# Side-chain swaps in a nanobody against a bacterial Sel1 repeat protein

The target is a bacterial Sel1 repeat family protein, or possibly one domain of it. The site is a mostly helical surface with adjoining loops, where hydrophobic and charged side chains lie close together. All structures and outcomes here are computed, and none has been tested experimentally.

Target sequence: MLSEGMTLDAFLESLSASEPPALPPPLRALWFDAKGDWNAAHKCVDDKADPESMWVHAYLHRREGDLSNAAYWYRRAQREPYKGALEDEWREIAGALLSQAAP

Starting nanobody: EVQLVESGGGLVQPGGSLRLSCAASGFTSSDNVMGWFRQAPGQEREFVAWIFQIINYEYYSDSAKGRFTISRDNAKNTVYLQMNSLKPEDTGVYFCAKREGPGGDEPSAVSWGQGTQVTVSS

In silico complex, binder last:
Amino acid sequence: MLSEGMTLDAFLESLSASEPPALPPPLRALWFDAKGDWNAAHKCVDDKADPESMWVHAYLHRREGDLSNAAYWYRRAQREPYKGALEDEWREIAGALLSQAAP
Amino acid sequence: EVQLVESGGGLVQPGGSLRLSCAASGFTSSDNVMGWFRQAPGQEREFVAWIFQIINYEYYSDSAKGRFTISRDNAKNTVYLQMNSLKPEDTGVYFCAKREGPGGDEPSAVSWGQGTQVTVSS
């Protein structure tokens, strides 16, 4: 039996559109990142102080190769730096956030 | 400057297969969305497939689902379209496409290759 909330599959399918769905900042950042728009992704989270936005912020700096800045944001998010593939981290963050976004 | 060079088109019988290749150059970012469109004579370009490289996600048109597979070889900076169970309706020029986003709320620009002809006889 499937949940009626937004699933990871539905989030992924939204990437085909030119505009994101209504999303909280960390999910919106991941949407723009997957579209290849790092600057739009970073803008979504660069002034946010919640742990989820800081996790995405850390991921974005790891993706661009700025590992020292990434380490700073992982510490702010109270997380260890992710050691896996970038796409695996993207999916892990998205999955965690979508489970929190249930109505 | 982005350069997209398609190859692998040709003449094939209905039910046959072809594999298209798109070699990409002129950019260093691995963040790009690449894909395939096609155009039959007198028609507008029709979406076939996207691959979202950063997250390795494949998205297909309804007409492509189940018959076509998009893939990418990052080492060669090359995107492929494996086309199986080809039908006469698949005939057209196939264009490699690269989607570029100037920023948040602007539509992405699309860069195009020159196209490769696919003809499914009958």

The binder's second recognition loop, CDR2, supplies most of the starting interface. Its Phe52 rests on target Leu15, Ile54 on target Asp33 and Arg63, Ile55 on target Ala34 and Trp90, Tyr57 on target Leu12, and Tyr59 on target Ser16. In CDR1, Asp31 forms a salt bridge with target Arg63 and Val33 meets target Lys35, while CDR3 reaches target Asp37.

## Isoleucine 55 to tryptophan

With tryptophan at CDR2 position 55, the variant ranks far worse. The isoleucine sits against target Ala34 and Trp90, and its backbone hydrogen-bonds to target Arg91. The variant cannot be placed reliably on the target, perhaps because an indole is too bulky here.

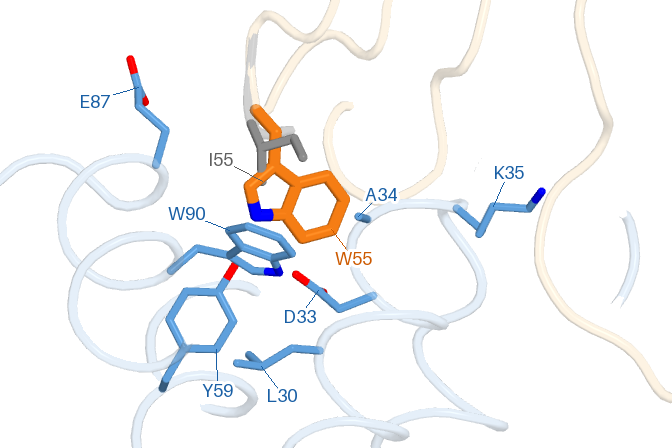
Isoleucine 55 (gray) to tryptophan (orange), overlaid on the earlier pose, with target residues including Ala34 and Trp90 in blue. In every panel, a dashed line is a polar contact in that particular model; some don't hold up in repeat predictions, and the text doesn't count them.

## Tyrosine 57 to leucine

Leucine at CDR2 position 57 makes the nanobody far less likely to bind, by the model. The tyrosine lies against target Leu12, whereas the variant has no dependable pose. Leucine is hydrophobic too, but may be a poor substitute for a broad, flat ring.

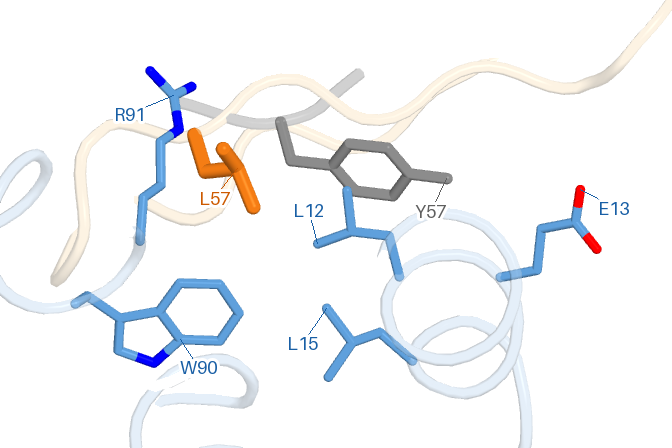
Tyrosine 57 to leucine, near target Leu12, Leu15 and Trp90.

## Glutamate 106 to isoleucine

Swapping CDR3 glutamate 106 to isoleucine leaves the ranking about the same. Neither residue touches the target consistently, so removing the charge breaks no evident interaction. The starting design remains the running best.

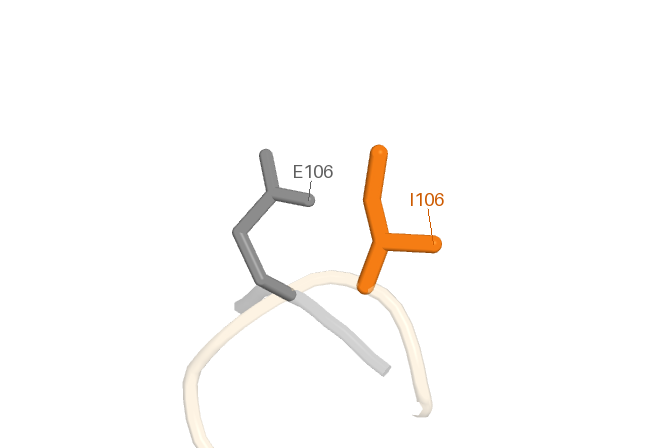
Glutamate 106 to isoleucine, with no target residue close enough to draw.

## Tyrosine 57 to isoleucine

Isoleucine at binder position 57 is computed to be strongly unfavorable. No trustworthy pose shows what would replace the tyrosine's contact with target Leu12. Together with the leucine result, this suggests that hydrophobicity alone is not enough here.

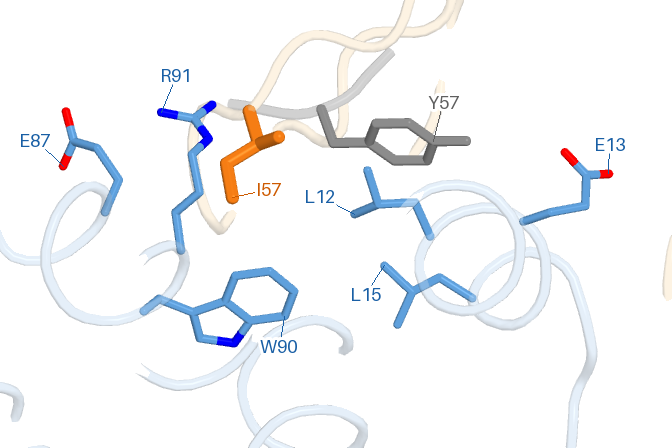
Tyrosine 57 to isoleucine, beside target Leu12, Glu13 and Leu15.

## Isoleucine 55 to phenylalanine

The variant with phenylalanine at position 55 ranks far worse. Where isoleucine fits against target Ala34 and Trp90, phenylalanine leaves the binder's placement uncertain. As with tryptophan, a rigid ring may not suit a spot that takes a compact, branched side chain.

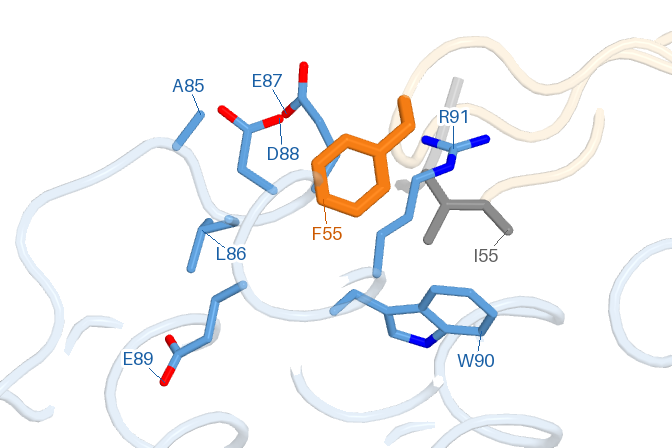
Isoleucine 55 to phenylalanine, overlaid on the earlier pose near target Glu87, Trp90 and Arg91.

## Proline 102 to serine

Serine at CDR3 position 102 ranks better, and this variant becomes the running best. Proline only grazes target Asp37, while serine makes a backbone hydrogen bond to it. Binder Asp105 also gains a salt bridge with target Lys43. Replacing proline frees a backbone NH and relaxes the chain, which plausibly lets the loop settle against these polar residues.

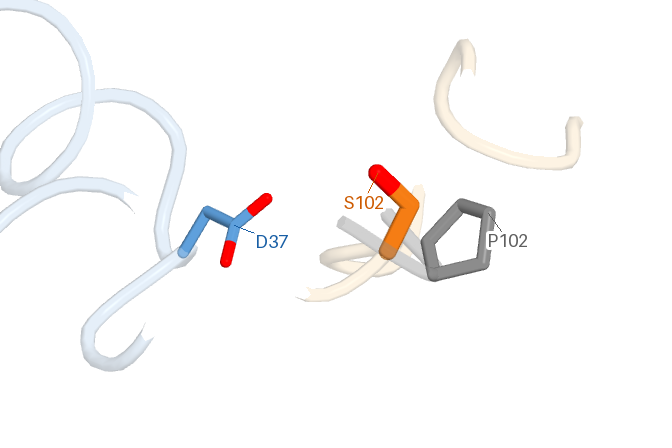
Proline 102 to serine, next to target Asp37.

## Valine 33 to glutamine

Glutamine at CDR1 position 33 is computed to be unfavorable. It keeps valine's contact with target Lys35 and adds a hydrogen bond to that residue's backbone, but binder Ser102 loses its bond to target Asp37. The local gain seems to come at the expense of the neighboring loop.

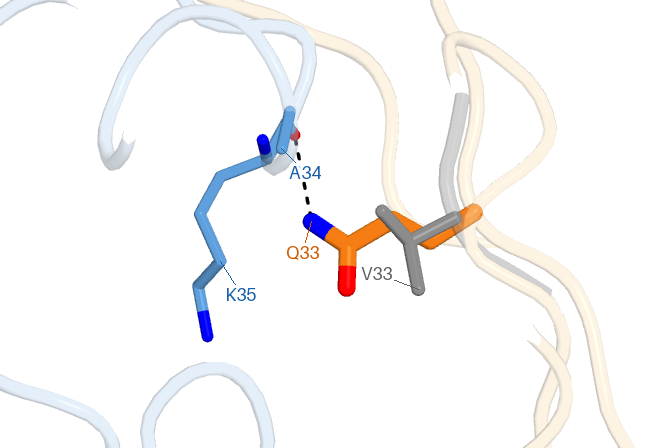
Valine 33 to glutamine, with target Ala34 and Lys35.

## Isoleucine 55 to alanine, tyrosine 57 to phenylalanine and glycine 103 to aspartate

Combining alanine 55, phenylalanine 57 and aspartate 103 makes binding far less likely, by the model. In the running best, Ile55 meets target Ala34 and Trp90, Tyr57 meets target Leu12 and Leu15, and the Gly103 backbone hydrogen-bonds to target Asp37 and Lys43. The variant has no reliable pose. Reduced packing, a missing hydroxyl or a new acid near target Asp37 could each contribute, and their effects cannot be separated.

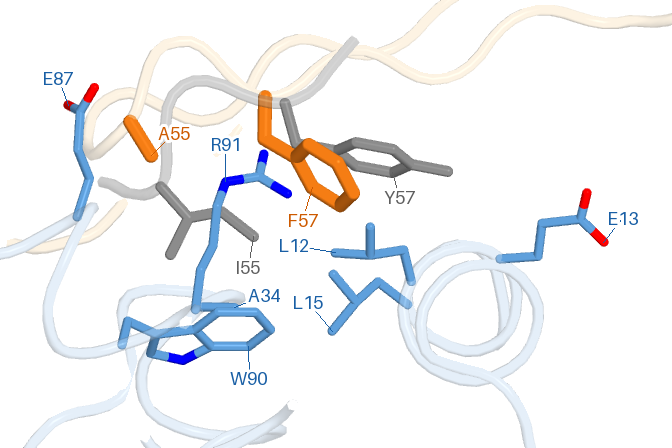
Tyrosine 57 to phenylalanine and isoleucine 55 to alanine, overlaid on the earlier pose near target Leu12, Ala34 and Trp90.

## Isoleucine 55 to leucine

Leucine at position 55 ranks far worse. The isoleucine's fit against target Ala34 and Trp90 gives way to an uncertain complex. These isomers differ in where they branch, so the position appears sensitive to shape even when size is unchanged.

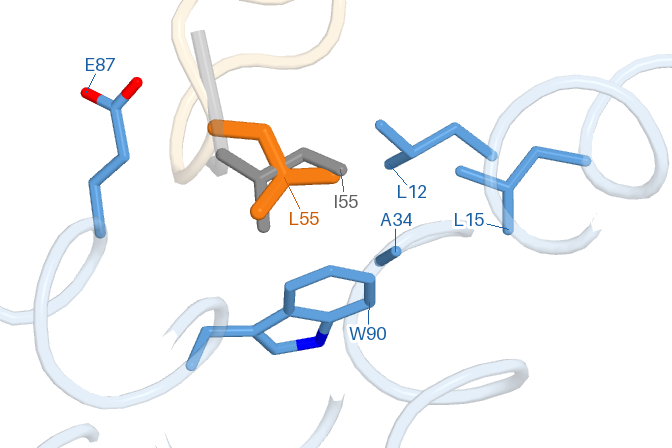
Isoleucine 55 to leucine, near target Leu15, Ala34 and Trp90.

## Phenylalanine 52 to methionine, arginine 99 to glycine and glycine 101 to serine

Methionine 52, glycine 99 and serine 101 together are computed to be highly unfavorable. Beforehand, Phe52 rests on target Leu15, Arg99 sits near the like-charged target Lys35, and Gly101 brushes target Asp37. Afterward, no convincing pose emerges. Any relief of charge repulsion may be outweighed by losing the ring or reshaping CDR3, though no single swap can be blamed.

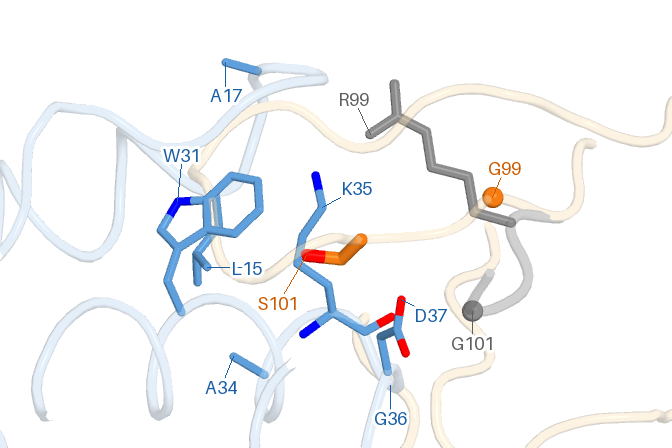
Arginine 99 to glycine and glycine 101 to serine, overlaid on the earlier pose near target Lys35 and Asp37.

## Glutamine 53 to glycine

With glycine at CDR2 position 53, the variant is more likely to bind, by the model, and becomes the running best. Neither residue holds a target contact, so contacts do not explain the gain. Glycine's backbone freedom might help the adjacent binder residues Phe52 and Ile54 sit comfortably.

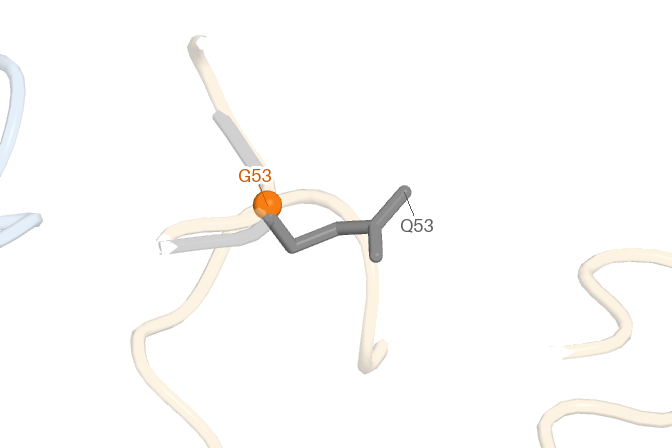
Glutamine 53 to glycine, with no target residue within drawing range.

## Aspartate 31 to asparagine, isoleucine 54 to valine and asparagine 56 to glycine

The variant carrying asparagine 31, valine 54 and glycine 56 ranks far worse. In the running best, Asp31 now only skims target Gly36, Ile54 lies against target Asp33 and Arg63, and Asn56 lightly touches target Glu87 and Arg91. The new complex is too uncertain to show which change matters.

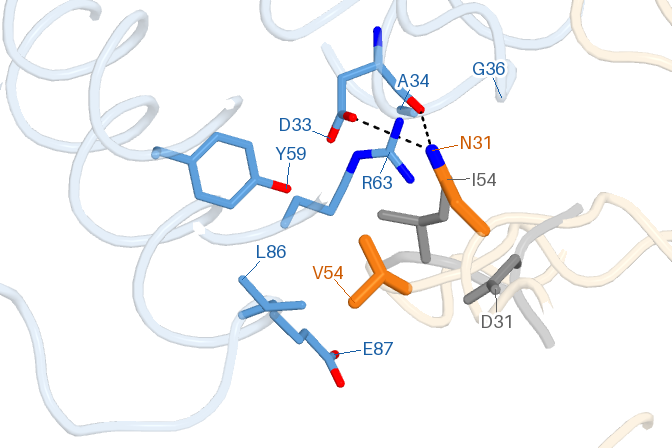
Isoleucine 54 to valine and aspartate 31 to asparagine, near target Asp33, Gly36 and Arg63.

## Asparagine 56 to glycine

Glycine 56 alone is computed to be strongly unfavorable. It retains asparagine's faint contact with target Glu87 but not with target Arg91, and binder Ile54 comes away from target Asp33. Asparagine may therefore help hold CDR2 in shape. This swap could be enough to account for the preceding variant's drop.

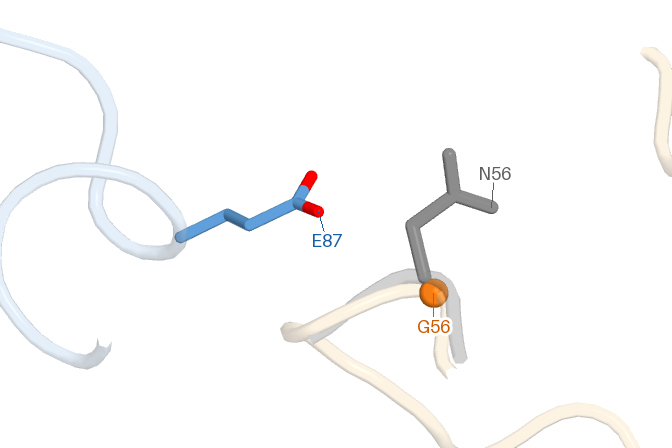
Asparagine 56 to glycine, beside target Glu87.

## Serine 102 to histidine

Histidine at position 102 ranks about level with the running best, so serine stays. By this stage the serine makes only glancing contact with target Asp37, and histidine brushes both that residue and target Phe32. The larger side chain apparently adds little.

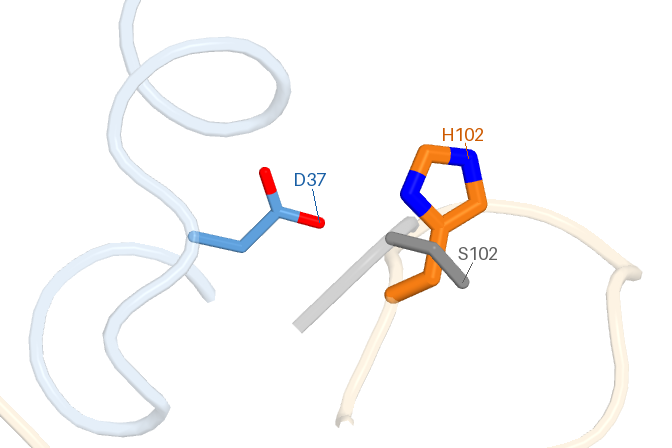
Serine 102 to histidine, near target Asp37.

## Methionine 34 to valine, isoleucine 54 to valine and valine 110 to alanine

Valine 34, valine 54 and alanine 110 together rank better, and all are carried forward. Binder Val54 keeps the isoleucine's contacts with target Asp33 and Arg63 and adds target Ala34, suggesting that the shorter side chain nestles closer. Binder positions 34 and 110 have no persistent target contact before or after, but could act through loop structure, so the credit belongs to the set.

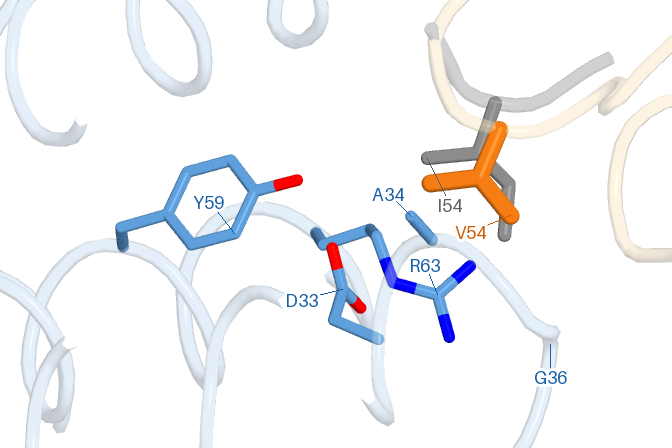
Isoleucine 54 to valine, among target Asp33, Ala34 and Arg63.

## Glutamate 106 to leucine

Leucine at position 106 is computed to be favorable and joins the running best. Like glutamate, it makes no lasting target contact. Elsewhere, binder Ser102 comes to rest on target Phe32, while binder Arg99 gives up hydrogen bonds it had acquired to the backbone of target Ser16 and Ala17. This suggests a shift in CDR3. Isoleucine was neutral here in the starting design, so side-chain shape or the intervening swaps may matter more than simply removing the charge.

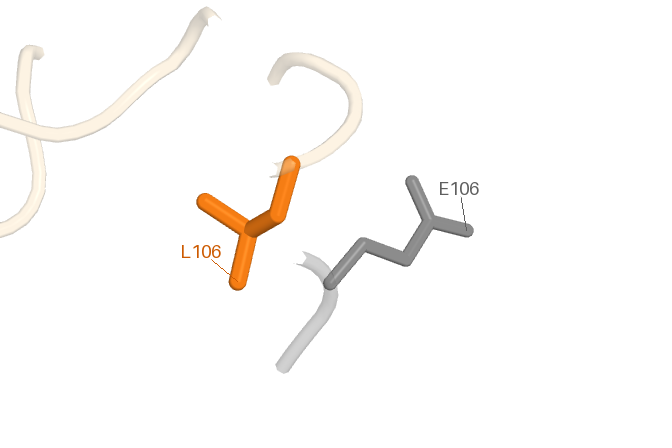
Glutamate 106 to leucine, with no target residue near enough to show.

## The resulting design

The overall best ranks far better than the start and has a confidently predicted interface. It carries methionine 34 to valine, glutamine 53 to glycine, isoleucine 54 to valine, proline 102 to serine, glutamate 106 to leucine and valine 110 to alanine.

Final sequence: EVQLVESGGGLVQPGGSLRLSCAASGFTSSDNVVGWFRQAPGQEREFVAWIFGVINYEYYSDSAKGRFTISRDNAKNTVYLQMNSLKPEDTGVYFCAKREGSGGDLPSAASWGQGTQVTVSS

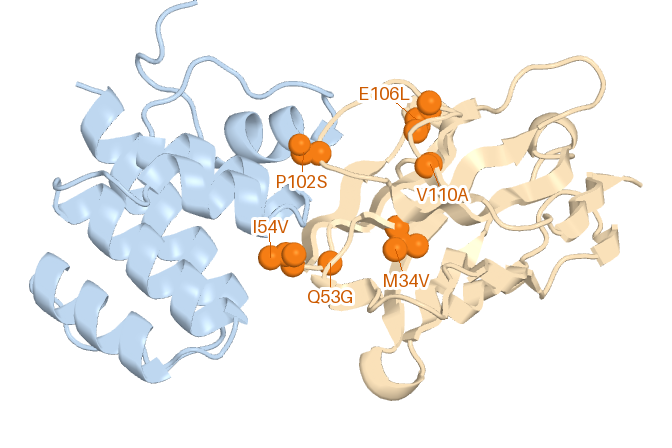
The final complex, with the target pale blue, the binder pale orange and side chains that differ from the start as orange spheres.

## What this target wants from a binder

The predictions favor a closely fitted, largely hydrophobic CDR2. That means isoleucine at 55 against target Ala34 and Trp90, tyrosine at 57 against target Leu12, and a compact branched residue such as valine at 54 against target Asp33, Ala34 and Arg63. Glycine at 53 and asparagine at 56 are preferred, possibly for loop shape. The best design also retains Phe52 on target Leu15 and Lys35, Tyr59 on target Ser16 and Asp31 paired with target Arg63, although none of these is tested alone.

Around target Lys35, the predictions favor valine over glutamine at binder position 33, and serine over proline at 102. That serine ends up against target Phe32 and Lys35, with a backbone hydrogen bond to the lysine. Leucine at binder position 106 seems to help indirectly.

The swaps to avoid, by the model, are tryptophan, phenylalanine or even leucine at 55, leucine or isoleucine at 57, and glycine at 56. The predicted gains come from keeping those CDR2 residues intact and adjusting the loops around them.